The surface covered by this antibody Fv combines helices, bearing both oily and polar side chains, with loops that present acidic groups and exposed backbone. It belongs to a DUF982 domain-containing protein from Mesorhizobium. All structures and binding effects described here are computed predictions, not experimental findings.

Target sequence: MDKLQFTVPVRIKADPTAHVSEIYDVDDALTFLQNWETGRLGPVYQTAMSSCFAAKVNEVTAEQARNDFLNFAQVAGILAKDDAPSTVPEGENGLKPVPK

Starting design: VH: QVQLTESGPGLVAPSQSLSITCTVSGFSLTDYSVHWVRQPPGKGLEWLVVIWFFGSTDYNSALKSRLSISKDNSKSQVFLKMNSLQTDDTAMYYCARLGQNAYWGQGTTLTVSS VL: DIELTQSPATLSVTPGDSVSLSCRASQSVSSFLHWYQQKSHESPRLLIKYASSLQSGIPSRFSGSGSGTDFTLSINSVETEDFGMYFCQQLNFRYSTFGGGTKLEIK

A model of the two together, with the target as the first chain:
């Protein structure tokens, strides 16, 4: 397992009308956070961003970064419901799909 | 209200350097990153560079040797410099916040001409 | 680096027609793909965020679809104010890329 990959993806819906996206690793989380504009002043956003950068330099684990990103997603109200359809192919056993 | 405003020289001779300033209001540069994007007349948008809210920078790889970006958080200003200008650097230059919400300046025109 | 290829380069239509514009990424951008409209002498205007989510204030005749590498902007029943340039954009944790654009023009 890639040490930056999450053991379980975080499923998010960035907007009520958007399709579900799956966040498989620290890079996906950082990409989402860089696209996110609202609520950046809150401590949960700053913590998620800092944890993801720290994970990239091996100062925290990918699972710690996942937990902080998950908390951000919960506070931001963007966690997807279990039955929402995904727009990205889901990897086997929660692993990121292999790129074409 | 979020605003970004570009200020630049307008006309510059070939081989000279460009310096343009983006002045922002309605947000802090310690909270949001600022991008520079240019658009040659009648052509598409070309992303140039970002200065991230935490101070790091990333550059368009094709232009990296000629670009530098810096900011002054206390003055709410972002500075773009580009060296060794050529006529094909003639474009509208925008500063912007990009992402799920986008805020663009009105742009400033740079003409590179003898 | 990620490249975005838009097609067609120009699309000539009559008001009332429905159209689709394509954006293809050289590698997956997941759903982090945005669409902009730009009219002459104006700054770009965000239409669609996250591939499919309509920005506030944008008419419902605009829609977006796709994920990964293949994306589509659709305009149902083009109106005269819709003519102009359309760009797709990705933003990742290091940089942003714009597509070359599609010009929507009156036939």

H: and L: mark the binder's heavy and light chains, and target residues have no prefix. Numbering is sequential along each chain rather than following an antibody scheme. At the start, CDR-H2 lies against Q34, M49 and F53, CDR-H3 meets N35 through T38, and the light chain reaches A14, D15, T17 and F32.

In round 1, H:S33K + L:S53K is predicted to bind much worse than the starting design. H:S33 in CDR-H1 grazes R40, while L:S53 in CDR-L2 hydrogen-bonds to D15 and T17. The variant cannot be placed reliably, so its contacts are unknown, but lysine may be too long for these sites or repelled by R40.

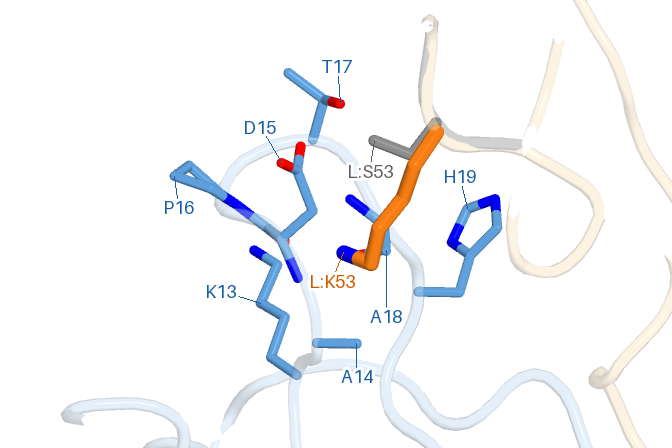
L:S53K overlaid on the earlier pose near D15 and T17, with the old side chain gray, the new one orange and target residues blue. Each close-up shows one of several predicted models, with close polar atoms joined by dashes; the text goes by what most predictions agree on, which may be fewer bonds.

In round 2, H:F53L + L:S31D is predicted to reduce affinity sharply. H:F53 in CDR-H2 rests on M49, and L:S31 in CDR-L1 brushes S21 and T87. No dependable complex emerges. Losing the ring could loosen the hydrophobic packing, although the added charge could also be responsible.

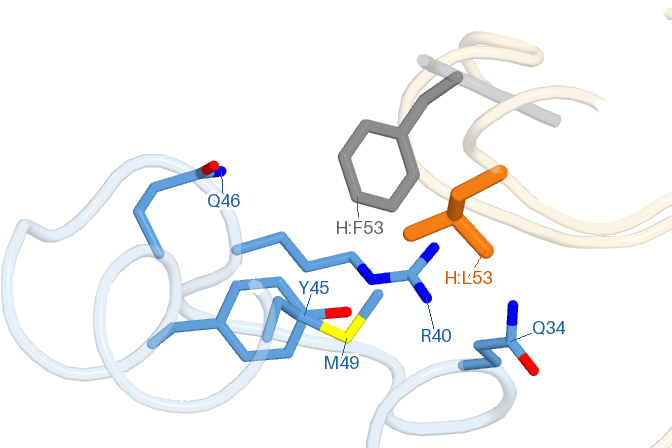
H:F53L beside Y45 and M49.

In round 3, H:F54V + H:R97F greatly lowers modelled binding and leaves the pose uncertain. H:F54 in CDR-H2 packs against the target's F53, and H:R97 in CDR-H3 forms a salt bridge with E37. Valine has less reach than the ring, and phenylalanine cannot pair with a carboxylate.

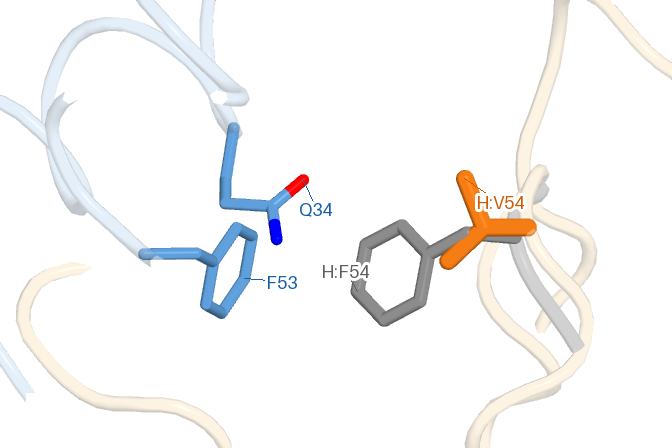
H:F54V overlaid on the earlier pose near Q34 and F53.

Round 4 brings H:S33Y + H:Q100H, which markedly weakens predicted binding. The tyrosine packs on Q34 and hydrogen-bonds to Y45, going well beyond serine's light touch. In CDR-H3, histidine keeps glutamine's backbone bond to N35 and packing on W36 and E37, but trades the T38 hydrogen bond for further backbone bonds. These contacts do not readily explain so large a decline.

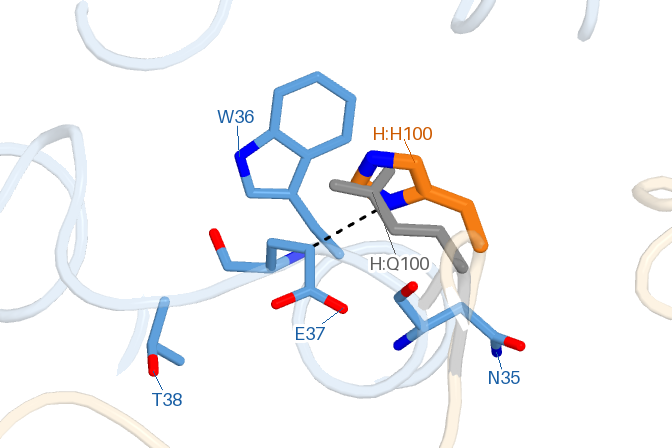
H:Q100H beside N35, W36, E37 and T38.

With H:Q100N + L:F32Y in round 5, computed affinity falls far below that of the starting design. No pose is trustworthy. Asparagine may be too short to reproduce glutamine's bond to T38, while tyrosine adds a hydroxyl where L:F32 of CDR-L1 meets the target's nonpolar F32.

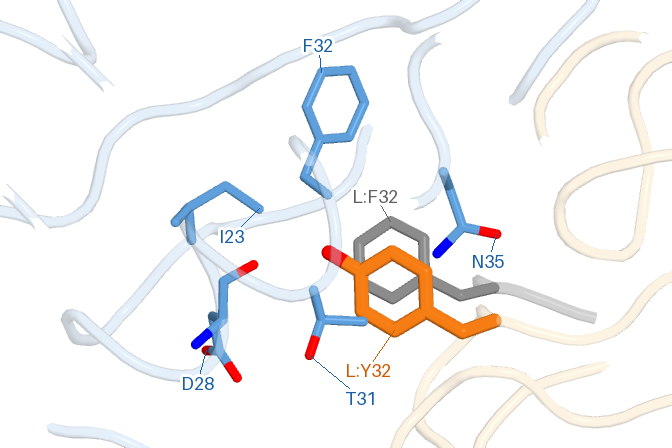
L:F32Y overlaid on the earlier pose near I23, F32 and N35.

In the H:R97Y + L:S52M variant of round 6, the predicted interaction is severely weakened. The charge that pairs with E37 is removed, and a long side chain replaces a CDR-L2 serine that only skims T17 and A18. With the binding geometry unresolved, either could be the cause.

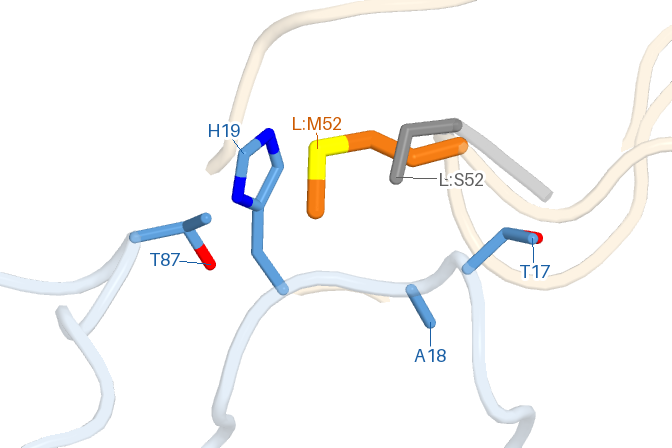
L:S52M overlaid on the earlier pose near T17, A18 and H19.

Round 7 tests H:R97N + L:Y50V, which is predicted to bind much worse and has no settled pose. Valine removes the CDR-L2 ring that covers A14, and asparagine is short and neutral. Aromatic and polar substitutes for H:R97 have all fared poorly, suggesting that its salt bridge matters, though each came with another replacement.

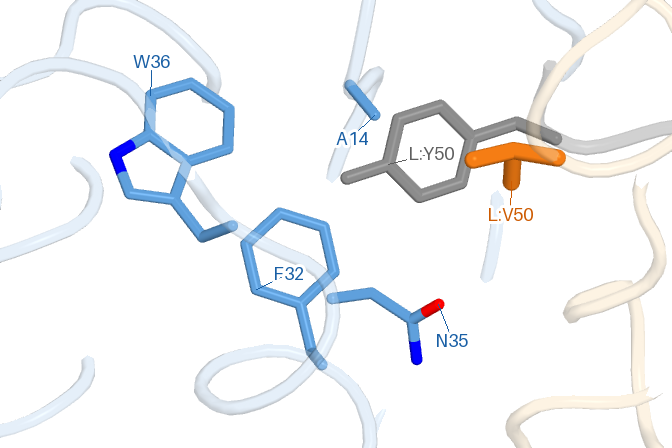
L:Y50V overlaid on the earlier pose near A14, F32 and N35.

In round 8, H:F53Y + L:L54I is predicted to enhance affinity. Tyrosine preserves the packing on M49, adds packing on R40 and hydrogen-bonds to Y45, while H:Y32 loses its contact with R40. A ring with a polar tip plausibly suits this mixed patch. Neither leucine nor isoleucine at L:54 in CDR-L2 touches the target steadily, though an indirect contribution remains possible. Both replacements are carried forward.

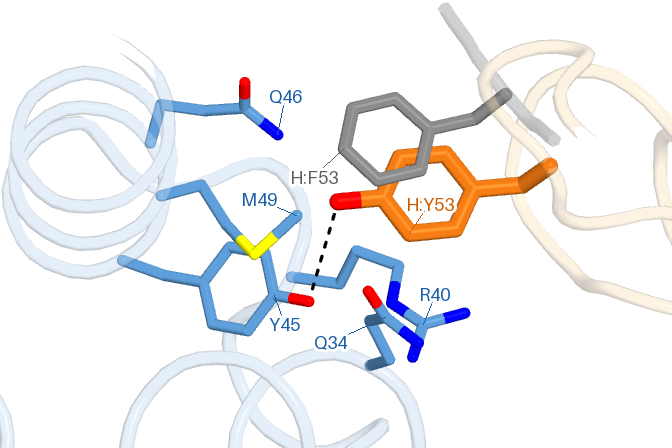
H:F53Y beside R40, Y45 and M49.

In round 9, H:Y53F + L:R94G lowers predicted binding far below the best design so far. Phenylalanine keeps M49 but gives up R40 and Y45, and glycine in CDR-L3 loses arginine's hydrogen bond to Q34. New contacts from L:Y50 and L:F93 apparently do not compensate. The result fits a useful role for the tyrosine without isolating it.

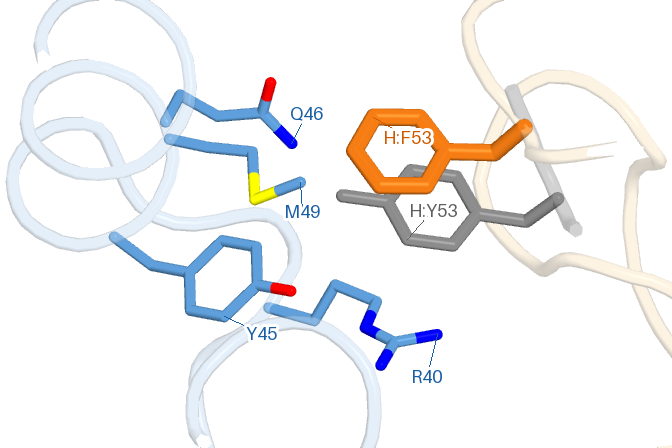
H:Y53F beside R40, Y45 and M49.

In round 10, H:Q100E + L:S53G improves modelled binding. Glutamate retains hydrogen bonds to T38 and the E37 and T38 backbone, but loses the backbone bond to N35 and sits near the like charge of E37. Glycine gives up serine's bonds to D15 and T17, and the H:Y53 bond to Y45 also disappears. The contacts do not explain the gain, although glycine might let CDR-L2 settle more comfortably. This becomes the best design so far.

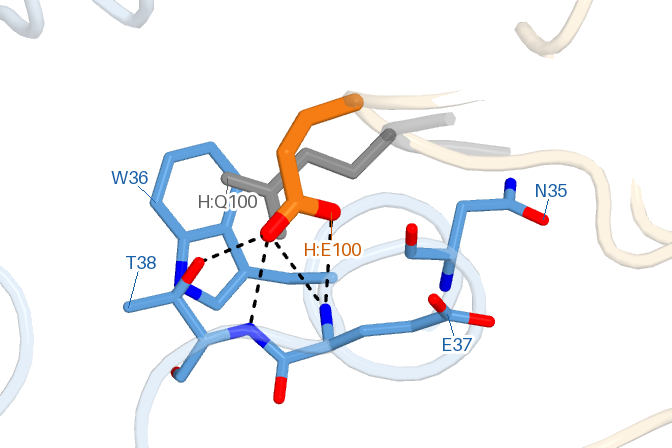
H:Q100E beside N35, W36, E37 and T38.

For H:G99S + L:F32Y in round 11, computed affinity declines steeply, and no reliable pose is found. H:G99 in CDR-H3 lightly touches N35, where a side chain might crowd the loop. L:F32 now packs on S21, I23 and F32, and a second poor result with tyrosine suggests that this largely nonpolar site disfavors a hydroxyl.

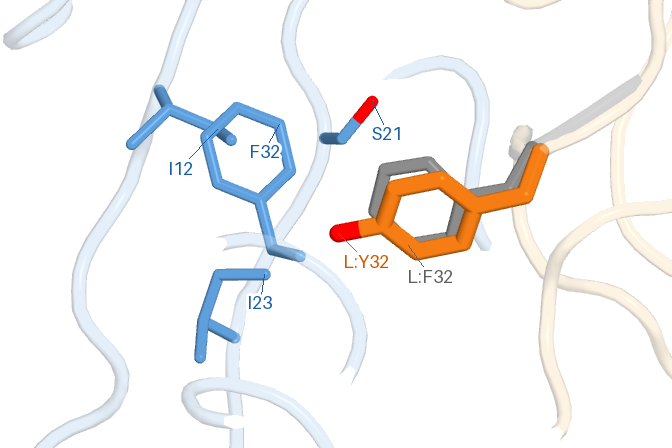
L:F32Y overlaid on the earlier pose near S21, I23 and F32.

In round 12, L:S30G + L:I54N weakens the predicted interaction. Position L:30 in CDR-L1 touches the target only lightly before and after. L:I54 has by now acquired a backbone hydrogen bond to T17, which asparagine loses, although L:S52 bonds to T17 instead. L:F32 also shifts from I23 to I12, so small loop rearrangements may account for the decline.

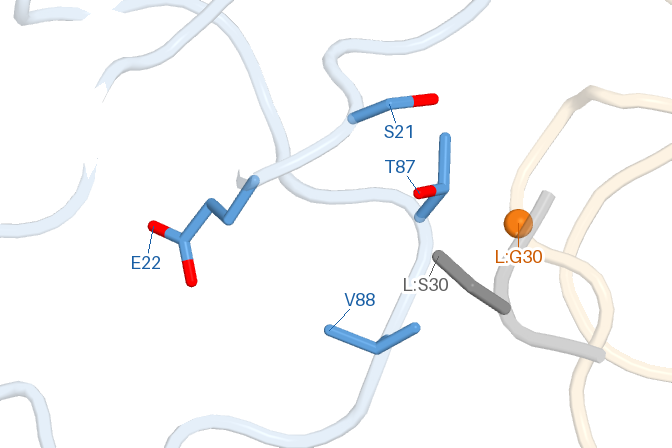
L:S30G near S21, E22, T87 and V88.

The round 13 variant, H:S33D + L:I54L, is predicted to bind much worse. Aspartate turns a glancing contact into a salt bridge with R40, and leucine keeps the backbone bond to T17. However, H:Y53 leaves R40 and M49 for Y45, and H:F54 loses Q34. The new charge pair may come at the expense of neighboring aromatic packing.

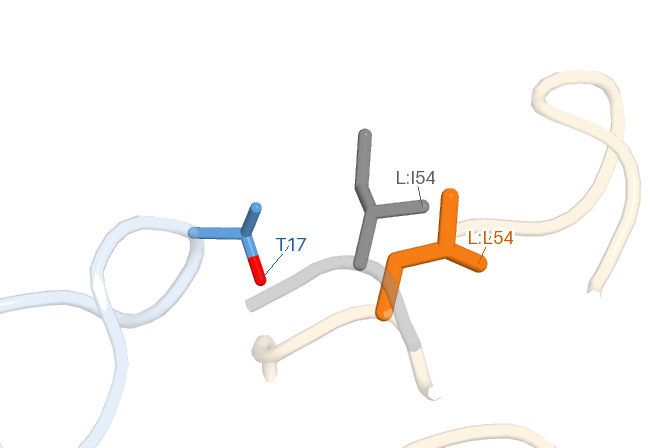
L:I54L beside T17.

In round 14, H:E100T + L:K49H is predicted to reduce affinity greatly, leaving no credible pose. Threonine may not reach the E37 and T38 backbone as glutamate does. Histidine, shorter and mostly neutral, is unlikely to maintain the salt bridge between the framework residue L:K49 and D15.

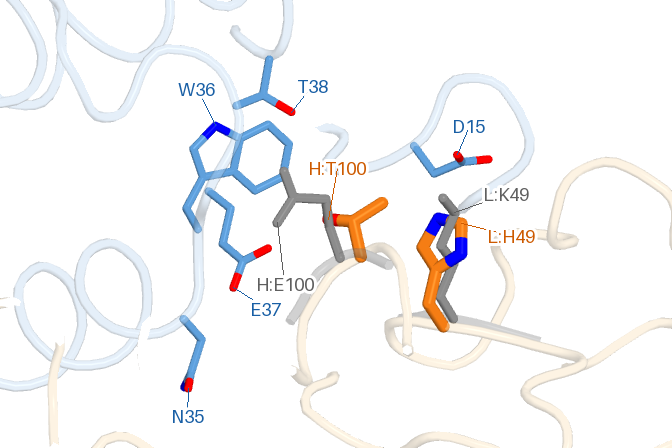
H:E100T + L:K49H overlaid on the earlier pose near D15, W36, E37 and T38.

In round 15, H:D31R + L:K49D drastically lowers computed binding. H:D31 in CDR-H1 packs on L41 and bonds to R40 through its backbone. The variant's placement is uncertain, but both reversals could set like charges together: arginine near R40 and aspartate near D15.

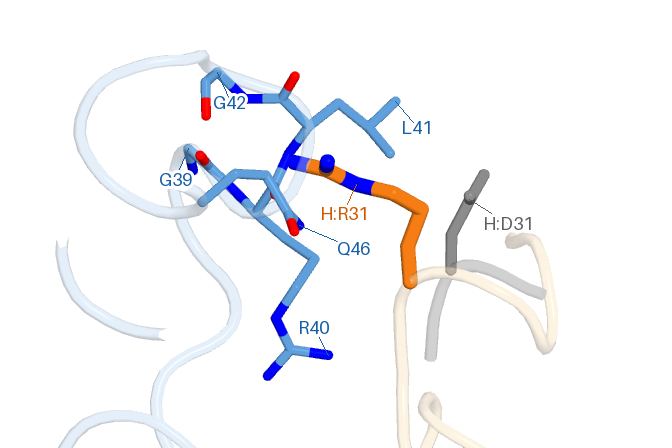
H:D31R overlaid on the earlier pose near R40 and L41.

In round 16, H:D58G + H:E100Q improves predicted binding. Position H:58 in CDR-H2 has no steady target contact in either form. Glutamine keeps the packing on W36 and E37 and the bond to the E37 backbone, losing the T38 bonds but removing the like charge. H:Y53 regains its Y45 bond while leaving M49, and L:S30 and L:F32 engage D28. Shedding negative charge near an acidic surface may help, though the two effects cannot be separated. Both replacements are kept.

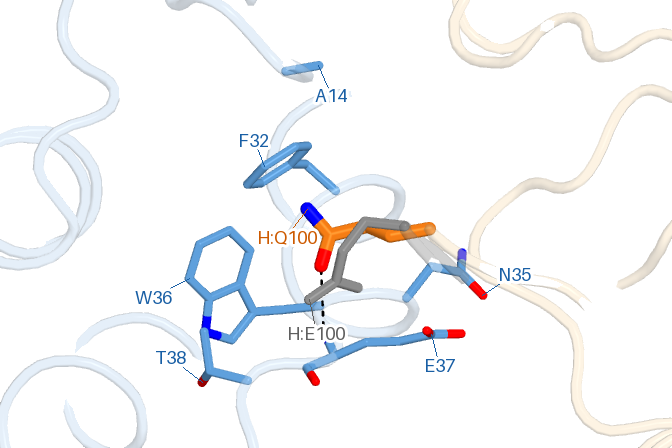
H:E100Q beside N35, W36, E37 and T38.

With H:N101H + L:G53M in round 17, computed affinity drops far below the best design so far. Histidine in CDR-H3 loses asparagine's hydrogen bond to E37. Methionine packs on A14, D15 and A18, closer than glycine's faint contact, but L:K49 stops packing on D15 and H:Y53 loses its Y45 bond. As with lysine earlier, a long side chain at L:53 may displace its neighbors.

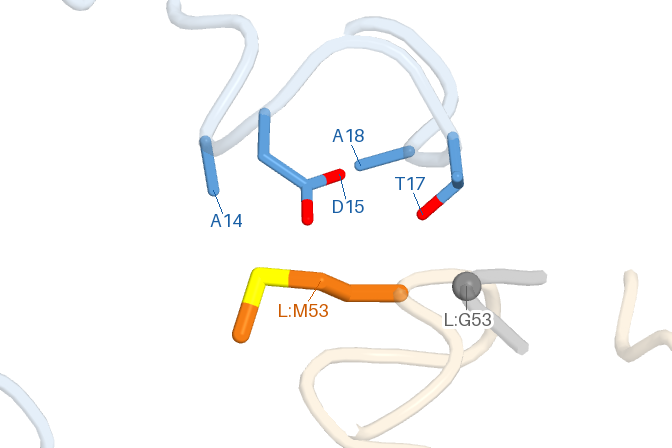
L:G53M beside A14, D15, T17 and A18.

The best design overall comes from round 16 and differs from the start by H:F53Y + H:D58G + L:S53G + L:L54I. It is predicted to bind far better, with a confidently modelled interface.

Final design: VH: QVQLTESGPGLVAPSQSLSITCTVSGFSLTDYSVHWVRQPPGKGLEWLVVIWYFGSTGYNSALKSRLSISKDNSKSQVFLKMNSLQTDDTAMYYCARLGQNAYWGQGTTLTVSS VL: DIELTQSPATLSVTPGDSVSLSCRASQSVSSFLHWYQQKSHESPRLLIKYASGIQSGIPSRFSGSGSGTDFTLSINSVETEDFGMYFCQQLNFRYSTFGGGTKLEIK

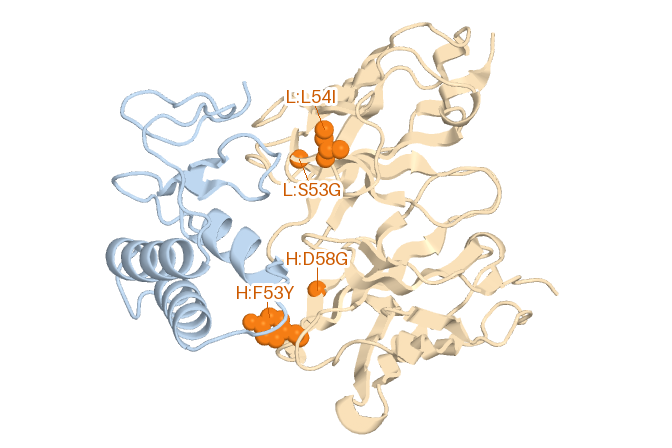
The whole final complex, with the target pale blue, the binder pale orange and side chains that differ from the start as orange spheres.

For this target, the predictions favor aromatic packing on the helices: H:W52 on Q34, H:Y53 on Y45, H:F54 on M49 and F53, L:F32 and L:Y50 on F32, and L:F93 on L30. They also favor long, positive side chains facing the acidic loops, with H:R97 at E37 and L:K49 at D15. Polar groups complete the interface, with H:Q100 bonding to the E37 backbone and H:N101 to E37. Glutamate also appears tolerated at H:100, and small residues seem to suit H:33 and L:53.

Since replacements always came in pairs, individual preferences remain inferences. The predictions argue against removing either positive charge, shrinking the interface rings, adding a hydroxyl at L:32, shortening H:100, or placing bulk at H:33 and L:53, even where it creates new contacts.